The starting design was an antibody Fv that lay across strands, loops and a helical stretch of a peptidyl-prolyl cis-trans isomerase from Bacteroidota. All structures and effects on binding described here came from computational prediction, not laboratory measurement.

Target sequence: MITTASGLQYKTLKEGTGDKAKSGDEVFIHETMSYRNDSLLFDSRTLPTPVKVLIGGNQAIKGVDEGLRGMQQGEIRKMIVPPALSKRSGNPTFPHPDSVLVYEVELIEIVK

Starting design: VH: QVQLVQSGAEVKKPGASVKVSCKASGYNILVGMLHWVRQAPGQGLEWIGKIAPRTGKTHFNQKFEDRATLTVDRSTSTVYMELSSLRSEDTAVYYCAKSKMYYFDYWGQGTTVTVSS VL: DIQMTQSPSSLSASVGDRVTITCRTSGNKNTLLAWYQQKPGKAPKLLIYNGDILKDAVPSRFSGSGSGTDYTLTISSLQPEDFATYYCQHGDDEYSTFGGGTKVEIK

Here is the predicted structure of the unmutated complex.
């Protein structure tokens, strides 16, 4: 596990290749979200298509936006997101705002 | 705790259909994919297909695509697998399993289906 | 799409032996291999996911490794409770595939 200055922790579970994602990139990802006890809250694979995120565009929680930076296509990254990095606009109770969130994020594609 | 509970054993004749249920508890069924896997006596595991409980969208092993149907009843948190035009080769234990990403972290207890004349 | 060739199909070993089981994939797709243990009359149990990550409560004598098309499950010191059948598995957005299985028997 690597701990960043913001308090985000992450570890690469599967390496990717090619260019590294950066601020301003649009990416397609799959993600799972769980509490620390491995209680699954969401798997984007249940959606019709992968999730599109503009990195730096306030479209993902702060921790995931940070954790996407430097990912390569095909990479899977585990991210441990403290409550301070998971604030959500208009999200009062789900996921619980004071809980640590555990993400496993797969970078499907960086849009050129 | 996550639990997948399947319906009881079935005995069927060739040409009939079987419908096996898988009731999920301990998590929100909408957040993960549900799969069906079978195992004939003395044989390995064979993936049948999956369903996204949120949308009802399915994918199948080509071998089963024309005979298998997966459905969901969201109100009871239950997924069903129906296999039609049964043959003796369909005798197997049928498992449901929950995935996280691409791997099966929780499995049902299995349902024995016996096809005999 | 991806075929999984698992070898050996069976092996005999003694308690304390190092056991290695191999799984070969037919393609270059994103290979997220998992390994399962199955005892007679029971559902499979997830041991290892994403190639080398142990599921919680799985003993550390189990390990996964590999790259490209070749992957291994290793039991560093076989215990009596490890006599079972082991399966590798790959999945993607469309399909899932199991290897043929490896039965580990007491010598």
């Amino acid at each position: 596990m690597i701990t960043t200055a913001s308090g985000l922790q992450y570890k690469t579970l599967k390496e990717g290749t090619g260019d590294k994602a950066k601020s301003g990139d649009e990416v397609f990802i799959h993600e799972t979200m769980s509490y620390r006890n491995d209680s699954l809250l969401f798997d984007s694979r249940t959606l019709p298509t992968p999730v599109k995120v503009l990195i730096g565009g306030n479209q993902a929680i702060k921790g995931v936006d940070e954790g996407l930076r430097g990912m390569q296509q095909g990479e899977i990254r585990k991210m441990i997101v403290p409550p301070a990095l998971s604030k959500r606009s208009g999200n009062p109770t789900f996921p619980h705002p004071d809980s640590v969130l555990v993400y496993e994020v797969e970078l499907i594609e960086i849009v050129k | 705790q996550v639990q997948l509970v399947q319906s009881g054993a079935e005995v069927k004749k060739p040409g009939a259909s079987v419908k096996v249920s898988c009731k999920a508890s301990g998590y929100n069924i909408l957040v993960g994919m549900l799969h069906w896997v079978r195992q004939a006596p003395g044989q390995g595991l064979e993936w049948i297909g999956k369903i996204a409980p949120r949308t009802g969208k399915t994918h199948f092993n080509q071998k089963f695509e024309d005979r298998a149907t997966l459905t969901v009843d969201r109100s009871t948190s239950t997924v069903y697998m129906e296999l039609s035009s049964l043959r003796s080769e369909d005798t197997a234990v049928y498992y449901c399993a929950k995935s996280k990403m691409y791997y099966f972290d929780y499995w049902g207890q299995g349902t024995t289906v016996t096809v005999s004349s | 799409d991806i075929q999984m060739t698992q070898s050996p199909s069976s092996l005999s070993a003694s308690v304390g032996d190092r056991v290695t089981i191999t799984c070969r994939t037919s393609g270059n797709k994103n290979t997220l291999l998992a390994w399962y243990q199955q005892k007679p009359g029971k559902a499979p149990k997830l041991l290892i996911y994403n190639g080398d990550i142990l599921k919680d409560a799985v003993p550390s004598r189990f390990s996964g490794s590999g790259s490209g098309t070749d992957y291994t499950l290793t039991i560093s010191s076989l215990q009596p409770e490890d006599f079972a059948t082991y399966y590798c598995q790959h999945g993607d957005d469309e399909y899932s595939t199991f290897g043929g299985g490896t039965k580990v028997e007491i010598k």

Residues are numbered sequentially along each chain, not by an antibody scheme; those marked heavy or light belong to the binder, the rest to the target. Heavy Val31 rested on Leu40, Leu41 and Phe42 and paired its backbone with that of Asp43. In CDR-H3, heavy Lys100 formed a salt bridge with Asp38, while heavy Tyr102 hydrogen-bonded to Arg45 and Glu106. The light chain covered Leu13 and Lys14. Each step modified the template, meaning the best design so far.

Once heavy Leu30 to Arg, heavy Arg54 to Asn and heavy Tyr103 to Met were introduced, the design became a far weaker predicted binder. Heavy Asn54 gained hydrogen bonds to Thr46, heavy position 30 still only grazed that residue, and heavy position 103 remained without a steady partner. These contacts did not explain the loss, and the template stood.

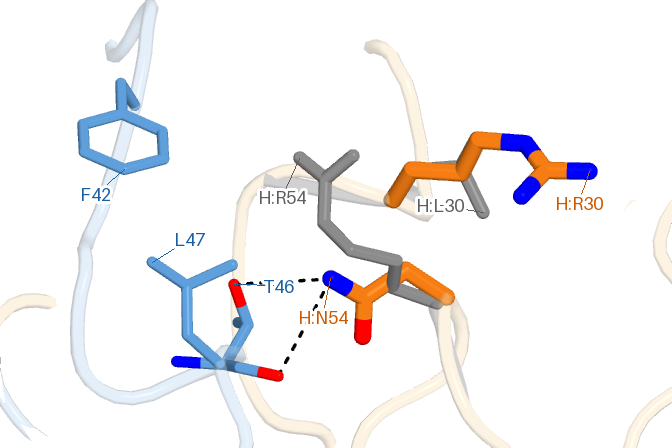
Heavy Arg54 to Asn and heavy Leu30 to Arg beside Phe42, Thr46 and Leu47, with old side chains gray, new ones orange and target residues blue. Throughout, dashed lines are the polar contacts of just the one model drawn; the description keeps to bonds found in a majority of the models.

With heavy Leu30 to Tyr, heavy Tyr102 to Lys and heavy Tyr103 to Leu, predicted binding went down sharply. The variant could not be placed reliably and was dropped. Exchanging the tyrosine that bonded to Arg45 for a positive charge may have been costly, but the step did not isolate that replacement.

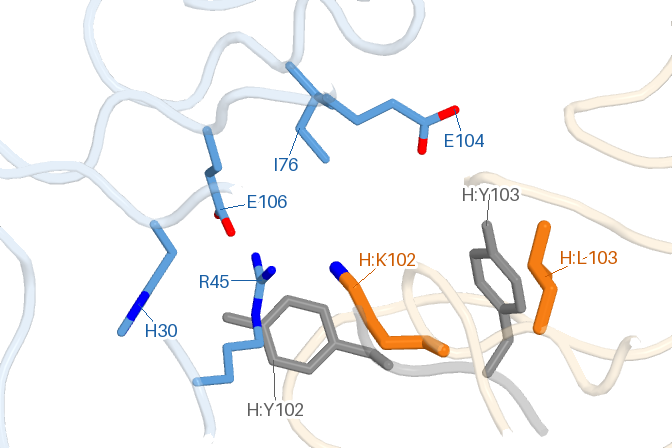
Heavy Tyr102 to Lys and heavy Tyr103 to Leu, with Arg45, Glu104 and Glu106.

Heavy Gly32 to His, heavy Lys98 to Asp and light Leu32 to Ile appeared to impair modelled binding severely. No dependable arrangement emerged, and the template was kept. The glycine had lain close to Leu40, Asp43 and Thr46, perhaps leaving little room for a ring, while the lysine had leaned on Leu40.

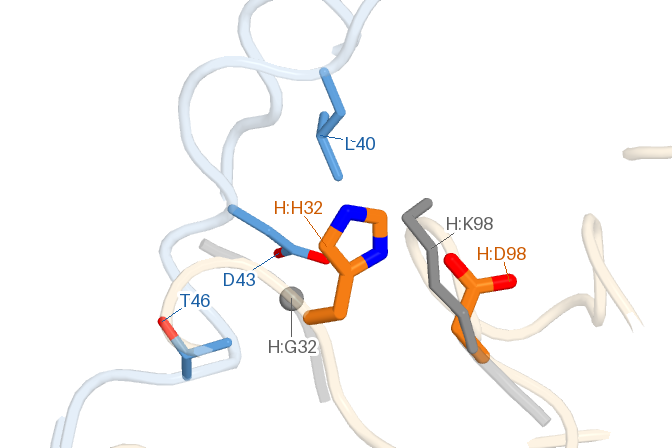
Heavy Gly32 to His and heavy Lys98 to Asp, with Leu40, Asp43 and Thr46.

Heavy Val31 to Ile with light Ile53 to Glu amounted to a predicted improvement. Heavy Ile31 retained Leu40, Leu41 and the backbone bond to Asp43. Light Glu53 traded packing against Leu13 for a salt bridge with Lys78, although it approached the like charge of Glu104, and light Asn50 gained a hydrogen bond to Glu104. The new polar pairings plausibly helped, and both replacements entered the template.

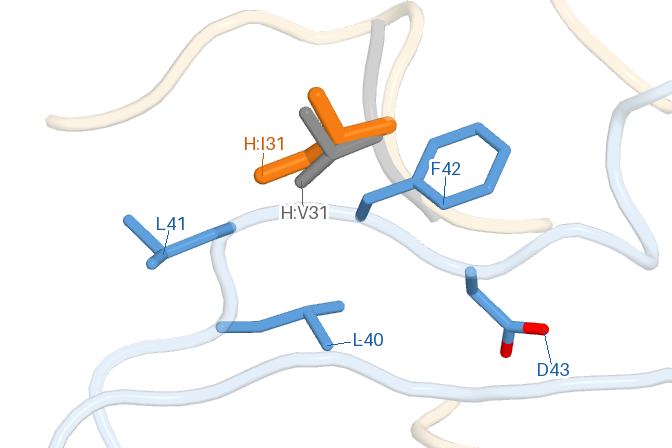
Heavy Val31 to Ile beside Leu40, Leu41, Phe42 and Asp43.

After heavy Gly32 to Ala, heavy Thr55 to Ser and heavy Lys100 to His, the design became a tighter predicted binder, and the new template. The histidine gave up the lysine's links to Thr32, Ser34 and Asp38, but stayed against Leu40 and hydrogen-bonded to Glu104. The alanine made only glancing contact, and the serine still met Pro48. Light Glu53 also ceased to crowd Glu104, which may have eased repulsion.

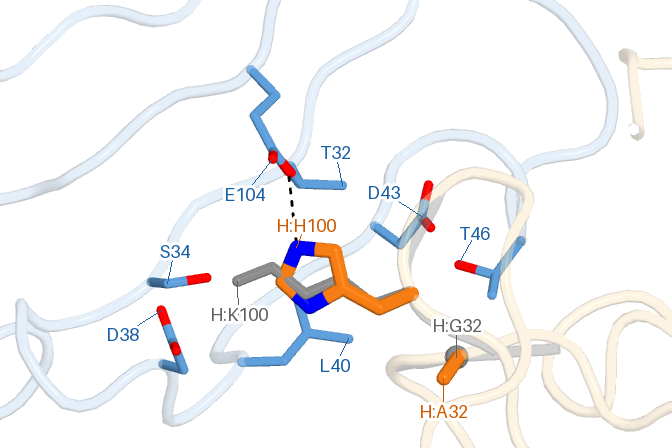
Heavy Lys100 to His and heavy Gly32 to Ala, with Ser34, Asp38, Leu40 and Glu104.

For heavy Ala32 to Tyr, heavy Ser55 to Met and heavy Tyr103 to His, computed binding fell steeply. The variant had no trustworthy placement and was discarded. As with the earlier histidine, a ring at heavy position 32 may have been too bulky, though neither was tested alone.

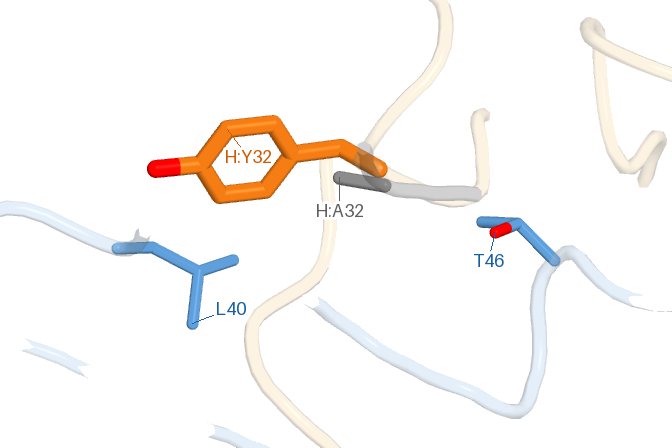
Heavy Ala32 to Tyr, with Leu40 and Thr46.

Heavy Lys57 to Asp, light Asn30 to Ile and light Leu32 to Met appeared to weaken predicted binding. The lysine's hydrogen bond to the Pro48 backbone disappeared, as did the packing of heavy Ser55 there. Light Ile30 found no lasting partner, and light Met32 kept Leu13 but exchanged Lys14 for Ile76. A new salt bridge from light Glu53 to Lys11 apparently could not compensate, and the template stayed.

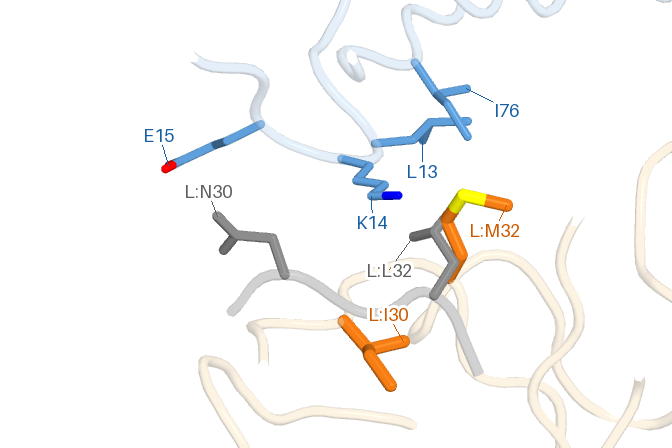
Light Leu32 to Met and light Asn30 to Ile near Leu13, Lys14, Glu15 and Ile76.

The predicted result of heavy Tyr102 to Glu with light Leu32 to Asn was a large setback. The antibody adopted a different pose, with heavy Glu102 against Tyr35, Leu41 and His96, and light Asn32 against Pro95. Losing the tyrosine's hold on Arg45 and Glu106 together with the leucine's on Leu13 and Lys14 probably undermined the original fit. Neither replacement was retained.

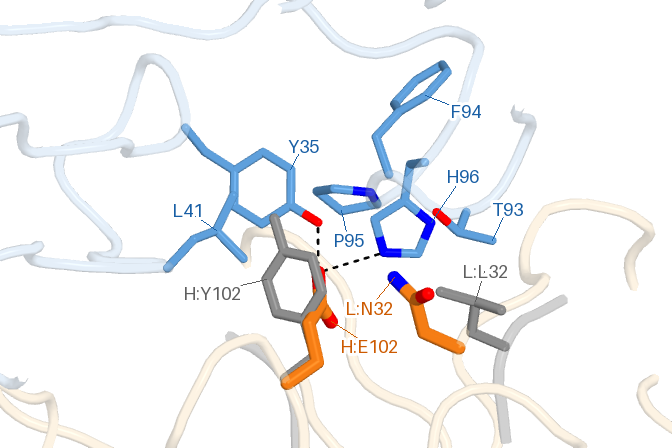
Heavy Tyr102 to Glu and light Leu32 to Asn near Tyr35, Leu41, Pro95 and His96, with the old binder laid onto the new pose.

Once heavy Leu30 to Ile, heavy Ser55 to Gln and light Leu32 to Arg were made, the design became a much weaker predicted binder and was set aside. Heavy Ile30 preserved a backbone bond to Thr46, while heavy Gln55 left Pro48 for the Thr46 backbone. Light Arg32 still lay against Leu13 and Lys14. Its charge may have been unwelcome near that lysine, but the contacts hardly accounted for so large a loss.

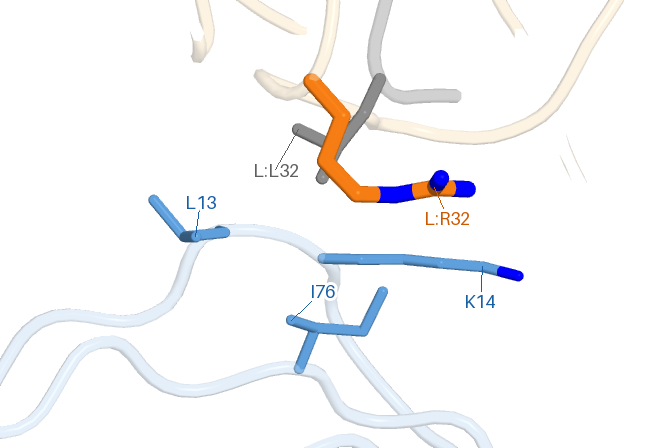
Light Leu32 to Arg beside Leu13, Lys14 and Ile76.

With heavy Arg54 to Asn, heavy Tyr103 to Arg and light Asn30 to Asp, predicted binding went up. Where the tyrosine had merely brushed Glu104, heavy Arg103 formed salt bridges with Asp38 and Glu104. Light Asp30 settled against Lys14, light Thr31 bonded to the Leu13 backbone, and heavy Asn54 stayed on Thr46. Better charge matching probably outweighed some packing lost at Ile76, Glu106 and Lys14 by other side chains. This variant became the template.

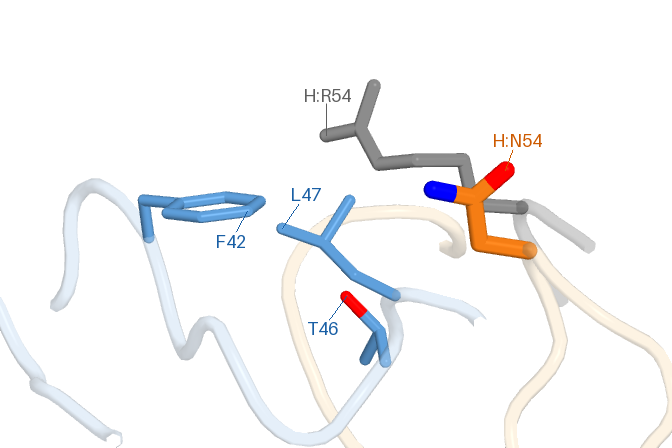
Heavy Arg54 to Asn near Phe42, Thr46 and Leu47.

Heavy Tyr102 to Phe and light Tyr49 to Asp appeared to have little effect on computed binding, leaving the template unchanged. Phenylalanine lost the hydrogen bonds to Arg45 and Glu106 but still lay against Arg45, suggesting that the ring mattered more than its hydroxyl. Light position 49, in the framework, released Asp38, while a new salt bridge from light Asp93 to Arg45 may have offset the losses.

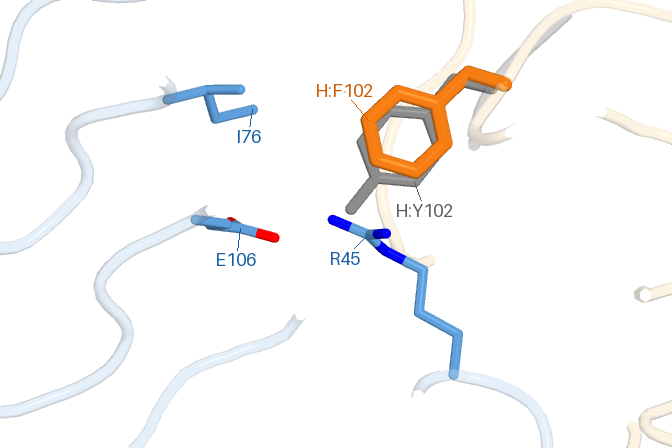
Heavy Tyr102 to Phe, with Arg45, Ile76 and Glu106.

Taken together, heavy Met33 to Leu, heavy Met101 to Leu and light Thr31 to Leu were a neutral change in the prediction and were not adopted. Heavy Leu33 covered Arg45 and Thr46 as methionine had. Heavy Leu101 kept Glu104 but lost Asp43 and Arg45. Light Leu31 maintained the backbone pairing with Leu13 and added nonpolar contact there, possibly balancing the exchange.

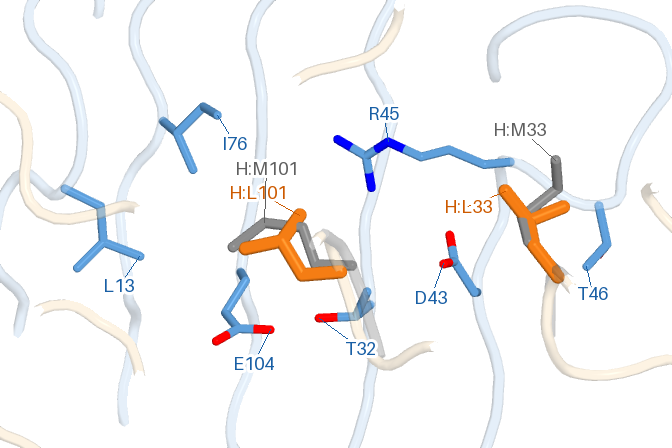
Heavy Met101 to Leu and heavy Met33 to Leu, with Asp43, Arg45, Thr46 and Glu104.

When heavy Tyr102 to Trp, light Asp30 to Val and light Tyr49 to Leu were introduced, the design became a weaker predicted binder, so the template held. Tryptophan only skimmed Arg45, perhaps because its larger ring fitted poorly. The new light side chains lost hold of Lys14 and Asp38, and light Thr31 no longer bonded to Leu13. Any of these losses could have contributed.

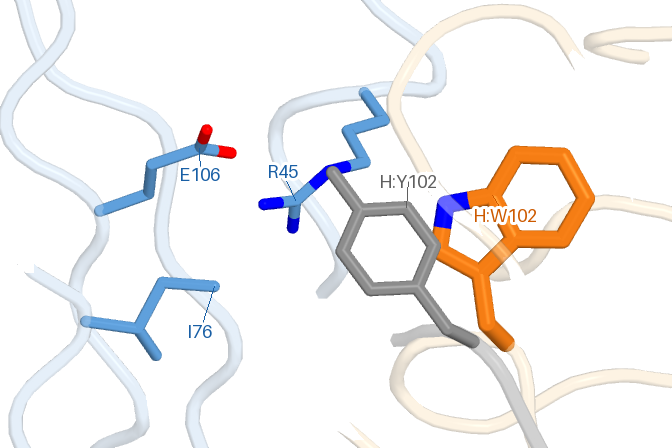
Heavy Tyr102 to Trp, with Arg45, Ile76 and Glu106.

For heavy Ile31 to Gln and light Thr31 to Arg, predicted binding stayed put, as did the template. Glutamine surrendered the packing against Leu40 and Leu41, whereas arginine lay along Leu13. Both positions kept their backbone pairings, with Asp43 and Leu13 respectively, which may explain their tolerance: such bonds do not require a particular side chain.

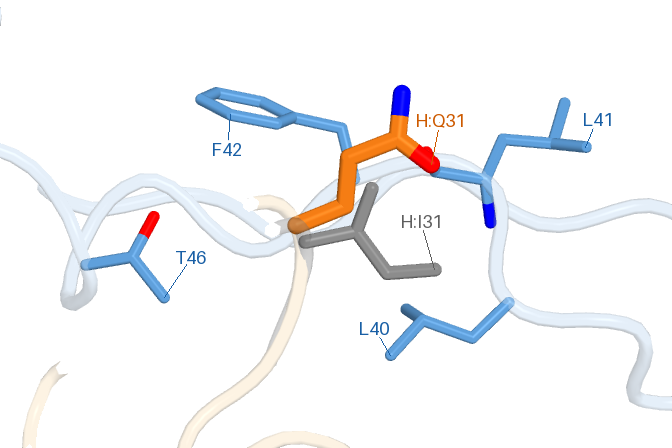
Heavy Ile31 to Gln near Leu40, Leu41 and Phe42.

Heavy Met33 to Leu, heavy Met101 to Leu and light Gly51 to Asn appeared to leave modelled binding about the same, and none was carried forward. The leucines behaved as before, and the asparagine scarcely reached Leu13. Hydrogen bonds from light Thr31 to Leu13 and from light Tyr49 to Asp38 vanished, suggesting that they were dispensable here.

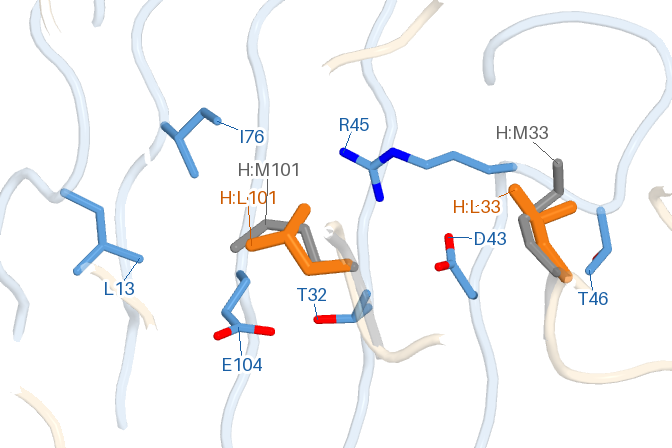
Heavy Met101 to Leu and heavy Met33 to Leu, shown with Arg45, Thr46, Ile76 and Glu104.

In sum, heavy Met33 to Asp, heavy Met101 to Leu and light Leu33 to Val made a neutral predicted change, and the template remained. Heavy Asp33 withdrew from Arg45 and only grazed Thr46, heavy Leu101 again held just Glu104, and light position 33 stayed out of contact. Heavy Ile31 lost its bond to Asp43, and CDR-H2 loosened around Thr46. A salt bridge from light Asp93 to Arg45 may have compensated, though the contacts did not fully explain the tolerance.

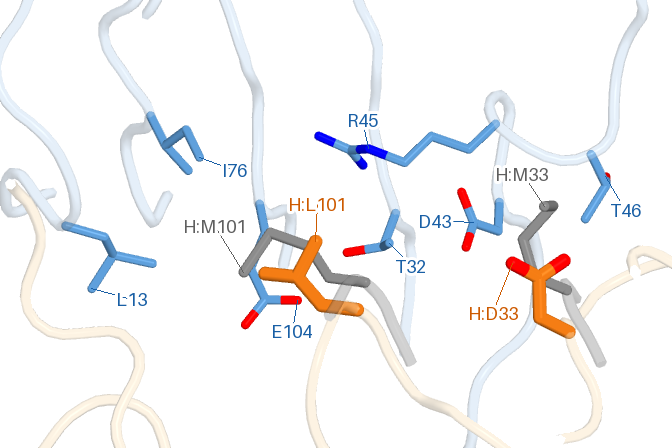
Heavy Met101 to Leu and heavy Met33 to Asp, with Asp43, Arg45, Thr46 and Glu104.

The best design overall thus carried heavy Ile31, Ala32, Asn54, Ser55, His100 and Arg103, together with light Asp30 and Glu53. It was predicted to bind far better than the start, through a confidently modelled interface.

Final design: VH: QVQLVQSGAEVKKPGASVKVSCKASGYNILIAMLHWVRQAPGQGLEWIGKIAPNSGKTHFNQKFEDRATLTVDRSTSTVYMELSSLRSEDTAVYYCAKSHMYRFDYWGQGTTVTVSS VL: DIQMTQSPSSLSASVGDRVTITCRTSGNKDTLLAWYQQKPGKAPKLLIYNGDELKDAVPSRFSGSGSGTDYTLTISSLQPEDFATYYCQHGDDEYSTFGGGTKVEIK

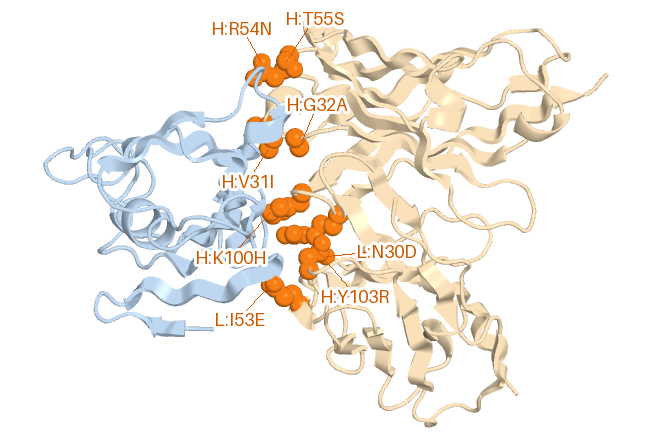
The whole final complex, with the target pale blue, the binder pale orange and side chains that differ from the start as orange spheres.

Because replacements came in groups, the lessons for single positions remained inferences. The predictions favored matching the target's charges: heavy Arg103 between Asp38 and Glu104, with heavy His100 hydrogen-bonding alongside, and acidic light residues at 30 and 53 facing Lys14, Lys11 and Lys78. They also favored tyrosine or phenylalanine at heavy 102 against Arg45, leucine at light 32 against Leu13, and small side chains at heavy 32 and 55 near Thr46 and Pro48. Position 31 of each chain paired with the target's backbone and, like heavy 33 and 101, tolerated other side chains. The choices to avoid, on these predictions, were rings at heavy 32, long side chains at heavy 55, charged residues or tryptophan at heavy 102, and aliphatic residues at light 30.